User: The target here is a putative nucleotidyltransferase from Campylobacterales, and what we have may be only one domain of it. The binder is a 76-residue minibinder.
Target sequence: MTKHNTLVSQQDILDYLKSIKPKLLKDGVTDLGLFGSYAKGTNTYFSDIDIALKTTDRFVKRLSGIEALIYLDNLKEQIKRYFRLPVDICDTASLSKEKKDKLLKGIIYV
Starting binder: GKQALIAIVTRSYERHMRRIKASRTKAEGFRIADEFERLNNRRIREANLSEEDKETVAQLVGFAVRALQIRVRENL
Where does the binder sit, and how do we know?

Model: Nothing here is measured: the structures are modelled, and each effect comes from comparing the interface scores that a structure prediction model gives the designs. In the model, the binder's third helix lies against a patch of the target running from T55 to D73, with the strand residue D91 close by. The patch is greasy in the middle (F59, V60, I66, A68, L69, L72) and charged at its edges (D57, K61, D73, D91). On the binder, L60 and F63 cover the greasy part, Q59 rests on the target's L69, I70 sits over D57, V60 and K61, R66 pairs with D91 and hydrogen-bonds to T55, and E74 pairs with K61.

User: Start with E74 on the binder, which forms that salt bridge with the target's K61. If E74->Q were adopted, would it be worth keeping for binding purposes?

Model: No, predicted binding declines with it, so the starting design stays the incumbent. Q74 makes only slight contact with K61. The likely reason is charge: glutamine is about the same size as glutamate but neutral, so it can't form the salt bridge.

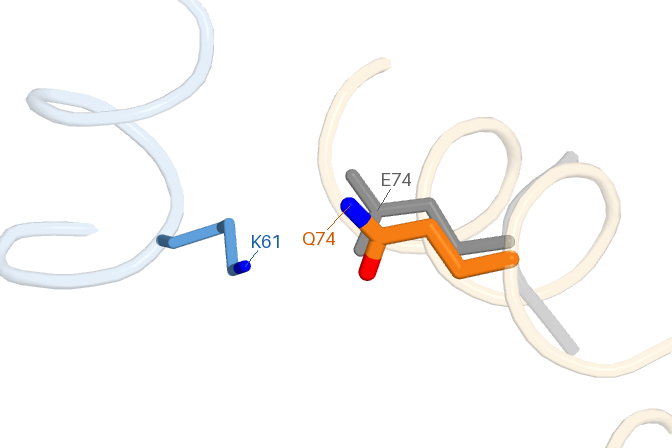
E74->Q on the binder, with the old side chain in gray, the new one in orange and the target's K61 in blue. Here and below, any dashes link polar atoms that lie close in one sampled model; some don't hold up in repeat predictions, and the text doesn't count them.

User: Same position, opposite charge. True or false: compared with the incumbent, E74->R changes binding to the target very little.

Model: False; predicted binding deteriorates, and by a large margin. The incumbent is unchanged. R74 places a positive charge near the positive K61, so an attraction probably becomes a repulsion.

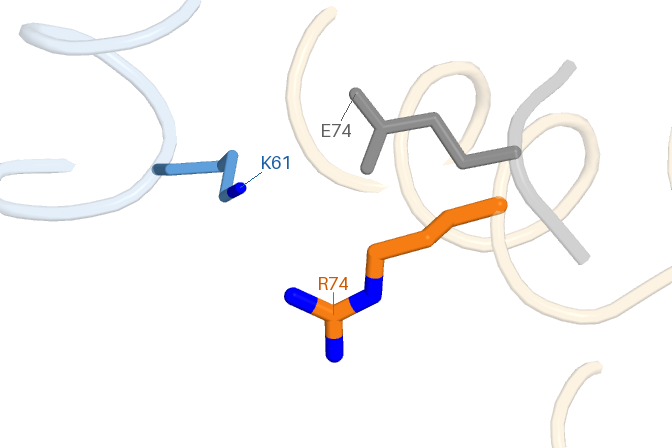
E74->R on the binder, beside the target's K61.

User: Now helix 1. K21 has no steady contact with the target. Predict the outcome of K21->R on complex formation with the target.

Model: It is predicted to leave complex formation about as it was, and the swap isn't carried forward. R21 has no steady contact with the target either. The swap keeps the positive charge at a site away from the interface, which probably explains the flat result.

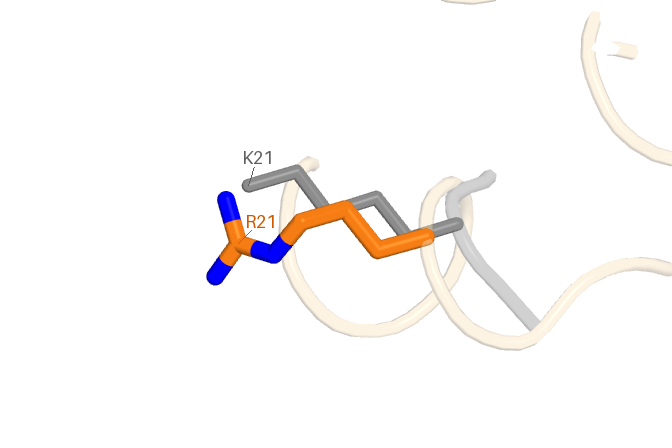
K21->R on the binder, with no target residue close enough to be drawn.

User: Back to helix 3. R66 has the salt bridge with the target's D91, hydrogen bonds to T55's side chain and backbone, and contact with V60. What's the likely effect of R66->M?

Model: Likely a large loss in binding, by the prediction, and the incumbent stays. The model doesn't settle on a position for M66, so its contacts can't be read. What is certain is that methionine has no charge to offer D91 and can't replace arginine's hydrogen bonds, which is probably what hurts.

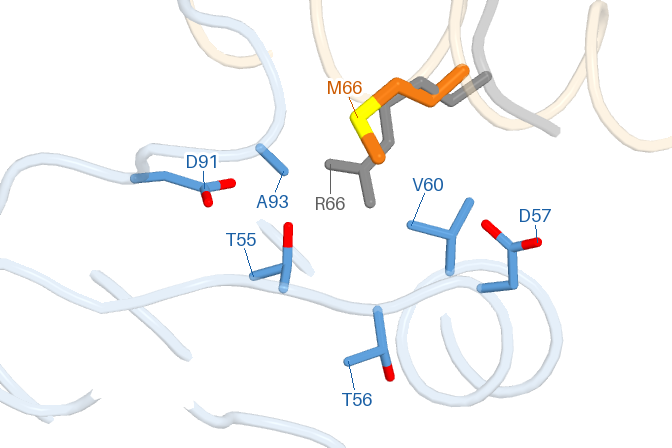
R66->M on the binder, near the target's T55, T56, D57, V60, D91 and A93.

User: Next is the binder's own T56, which only grazes the target's L69. If T56->Y were adopted, would it be worth keeping?

Model: Yes, predicted binding improves with it, and this mutant becomes the incumbent. Y56 lies against the target's I66 and L69 and hydrogen-bonds to D73. Tyrosine suits a spot like this, probably because its ring covers greasy surface while its hydroxyl can meet an acidic neighbour.

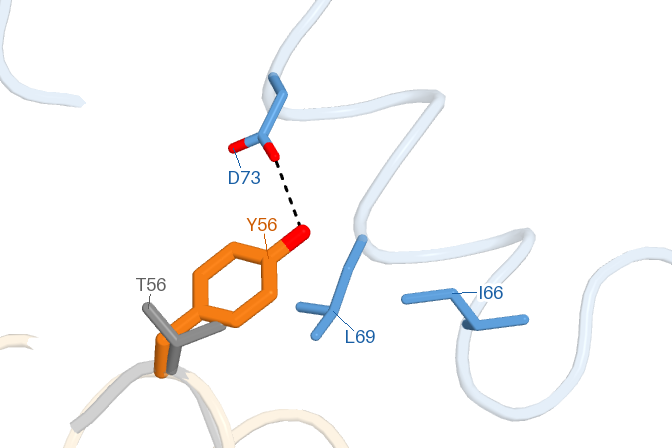
T56->Y on the binder, near the target's I66, L69 and D73.

User: One turn along the helix, Q59 rests on the target's L69. True or false: compared with the incumbent that now carries Y56, Q59->W changes binding very little.

Model: False; binding is predicted to deteriorate, so Q59 stays. Yet W59 keeps L69 and adds L72, which looks like a gain in greasy contact. The contacts don't explain this result.

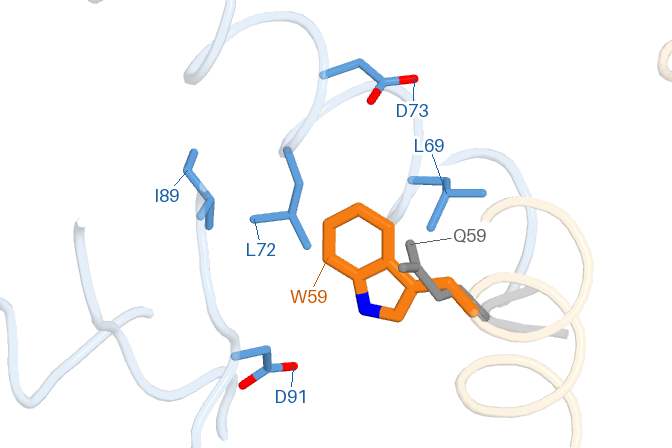
Q59->W on the binder, near the target's L69, L72, D73, I89 and D91.

User: E74 still pairs with the target's K61. With Y56 in place, predict the outcome of E74->R on complex formation.

Model: Complex formation is predicted to be disfavoured again, though this time the drop is plain rather than large. E74 stays in the incumbent. R74 now lies along K61, but the two like charges are still close together, and that probably outweighs the added contact.

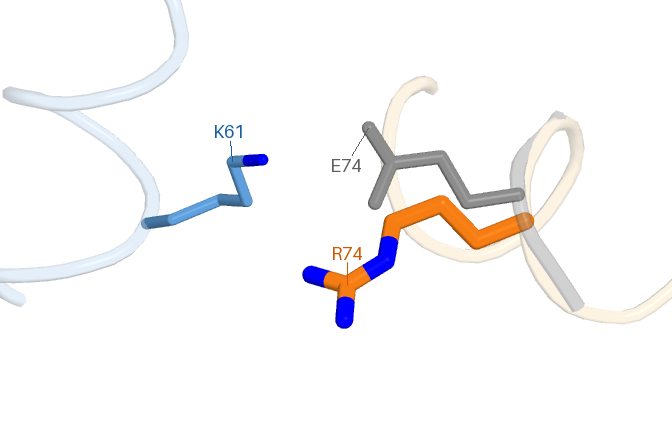
E74->R on the binder carrying Y56, beside the target's K61.

User: Helix 1 has one residue near the site: I6, against the target's I66. What's the likely effect of I6->M?

Model: Likely no real change, according to the prediction, and I6 is retained. M6 rests on the same I66, and the binder's L60 also picks up L69. One greasy side chain replaces another of similar size, so a flat result is plausible.

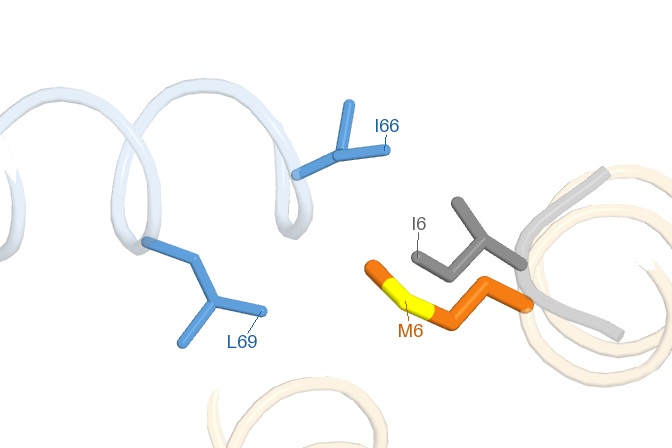
I6->M on the binder, near the target's I66 and L69.

User: A64 on helix 3 just brushes the target's G65. If A64->Y were adopted, would it be worth keeping for binding purposes?

Model: Yes, it is predicted to improve binding, and the incumbent now carries both Y56 and Y64. Y64 settles against G65, and L60 gains contact with L69. The likely reason is size: alanine is too small to cover much here, while a tyrosine ring can lie over the glycine.

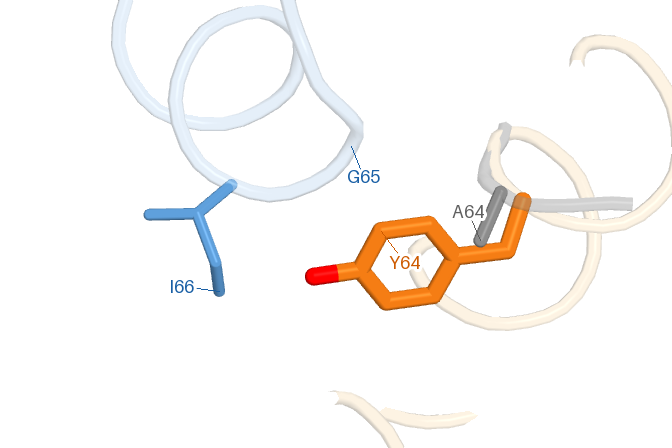
A64->Y on the binder, near the target's G65 and I66.

User: R66 again, still paired with the target's D91 and hydrogen-bonded to T55. True or false: R66->E changes binding very little.

Model: False; binding is predicted to deteriorate by a large margin, and R66 stays. E66 has only faint contact with the target's V60, A93 and S94. Nearby, the binder's E74 loses its packing against K61 and ends up close to D57, another negative charge. The swap puts a negative side chain where the target is already acidic, so repulsion is the probable cause.

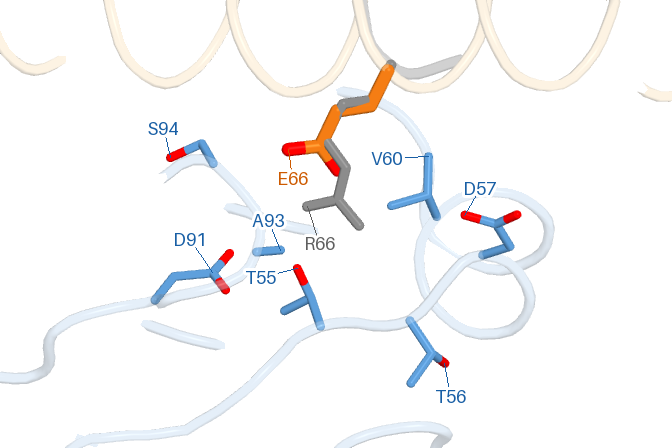
R66->E on the binder, near the target's T55, T56, D57, V60, D91, A93 and S94.

User: Let's return to Q59, still on the target's L69, now that Y64 is present. Predict the outcome of Q59->W on complex formation.

Model: Complex formation is predicted to be favoured, and W59 joins the incumbent. W59 now reaches A68 as well as L69 and L72, and hydrogen-bonds to D91. F63 gains S64 but gives up T55 and L69, and L60 gives up I66. The same swap lost ground earlier, and the only difference in the background is Y64. So tryptophan's benefit seems to depend on its surroundings, though the contacts don't show how Y64 brings that about.

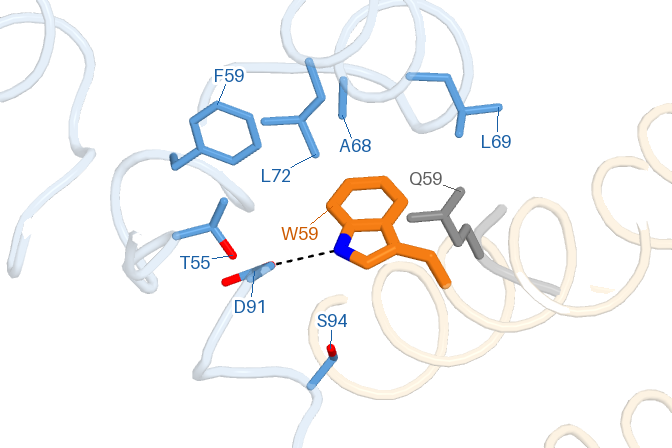
Q59->W on the binder carrying Y56 and Y64, near the target's T55, F59, A68, L69, L72, D91 and S94.

User: In this incumbent, R66 pairs with the target's D57 instead of D91, while hydrogen-bonding to T55 and the backbone of T56 and touching V60. What's the likely effect of R66->L?

Model: Likely a large loss in binding, again as a prediction, so R66 remains. L66 keeps V60 but has no salt bridge or hydrogen bonds. Around it, Y56 loses its packing on D73, W59 loses A68, and F63 trades S64 for T55, while L60 regains I66. Greasy contact alone probably can't make up for the missing charge and polar groups.

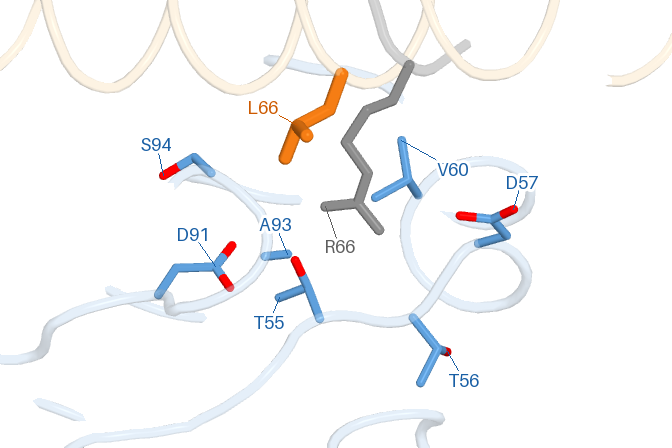
R66->L on the binder, near the target's T55, T56, D57, V60, D91, A93 and S94.

User: One turn further on, I70 covers the target's D57, V60 and K61. If I70->V were adopted, would it be worth keeping?

Model: No, predicted binding falls sharply, and I70 stays. V70 still touches D57 and K61 but no longer V60. R66 swings its salt bridge from D57 to D91, and Y56 loses its packing on D73. Valine is slightly shorter than isoleucine, which may explain the lost V60 contact, but so small a change doesn't obviously account for so large a drop.

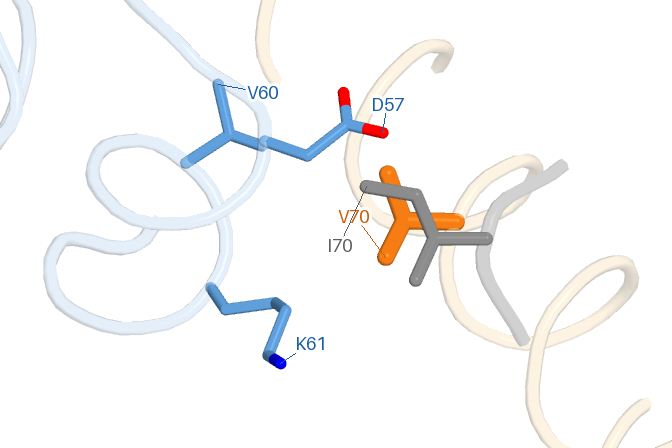
I70->V on the binder, near the target's D57, V60 and K61.

User: And a larger side chain there? True or false: I70->Y changes binding very little.

Model: False; binding is predicted to deteriorate, and the incumbent holds. Y70 packs on K61 and hydrogen-bonds to it, but D57 and V60 are lost. So are two neighbouring salt bridges, the binder's R73 with D57 and E74 with K61. The bulkier ring probably disturbs a spot that isoleucine fills well.

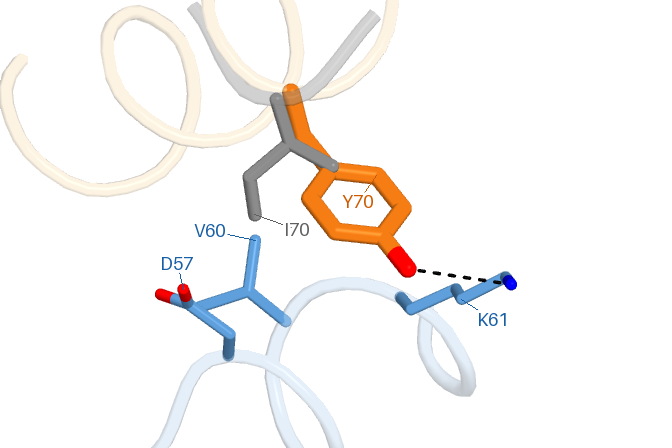
I70->Y on the binder, near the target's D57, V60 and K61.

User: Y64 now lies on the target's G65. Predict the outcome of Y64->R on complex formation.

Model: Complex formation is predicted to be disfavoured, so Y64 stays. R64 has only light contact with S64 and G65. Arginine has no aromatic ring to lay over the glycine, and that is probably what is missed.

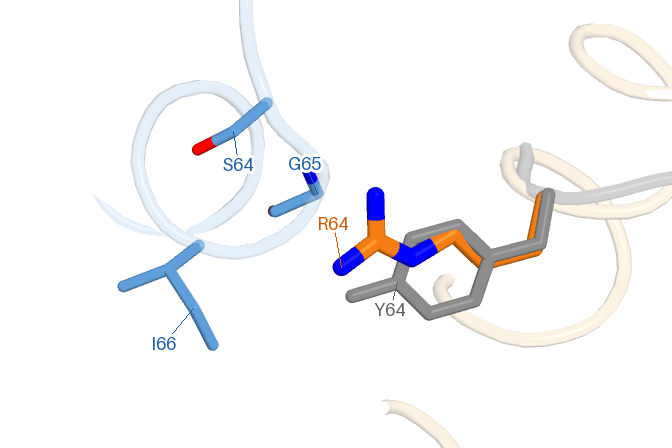
Y64->R on the binder, near the target's S64, G65 and I66.

User: A67 sits between key residues and hardly meets the target's V60. What's the likely effect of A67->L?

Model: Likely a large loss in binding, by the prediction, and A67 is kept. L67 does pack on V60, but F63 loses F59 and I70 loses V60. The larger side chain probably claims space its neighbours were using.

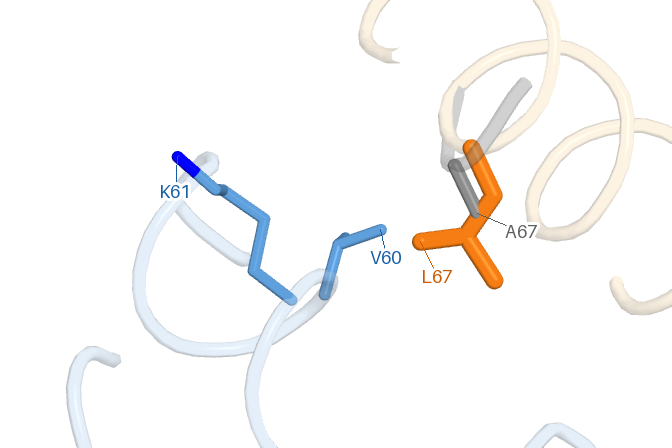
A67->L on the binder, near the target's V60 and K61.

User: So which design stands at the end?

Model: The incumbent with three swaps, T56->Y, A64->Y and Q59->W. It is predicted to bind far better than the start, with a confidently modelled interface, though whether it really binds is unknown.
Final binder: GKQALIAIVTRSYERHMRRIKASRTKAEGFRIADEFERLNNRRIREANLSEEDKEYVAWLVGFYVRALQIRVRENL

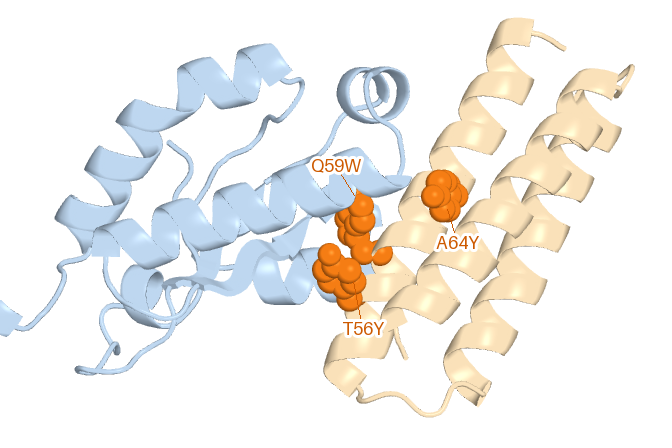
The whole final complex, with the target in pale blue, the binder in pale orange and the swapped side chains Y56, W59 and Y64 as orange spheres.

User: What does this target want from a binder, then?

Model: The predictions favor one helix that is greasy and aromatic along its middle and carries charges matched to the target's edges. R66 is the clearest anchor: it meets T55 and an acidic partner, D57 or D91, and methionine, leucine and glutamate all cost a great deal there. Position 74 wants a negative charge facing K61, since neutral glutamine is predicted to be worse and arginine worse in both backgrounds.

Position 70 favors isoleucine over both shorter valine and bulkier tyrosine. Position 56 favors tyrosine over threonine, to reach L69 and D73, and position 64 favors tyrosine over alanine or arginine, to cover G65. Tryptophan at 59 is favored only with Y64 present, so it is best judged in context. L60 and F63 fill the greasy centre, but no swap tests them. A67 is best left small, because leucine there displaces its neighbours' contacts.

What to avoid is a like charge beside K61 or the acidic residues, a purely greasy replacement for R66, and extra bulk where the helix already fits closely. The conservative swaps on helix 1, at I6 and K21, make little predicted difference. And a new contact is no guarantee: L67 gains V60, and W59 at first gains L72, yet both mutants are predicted to be worse.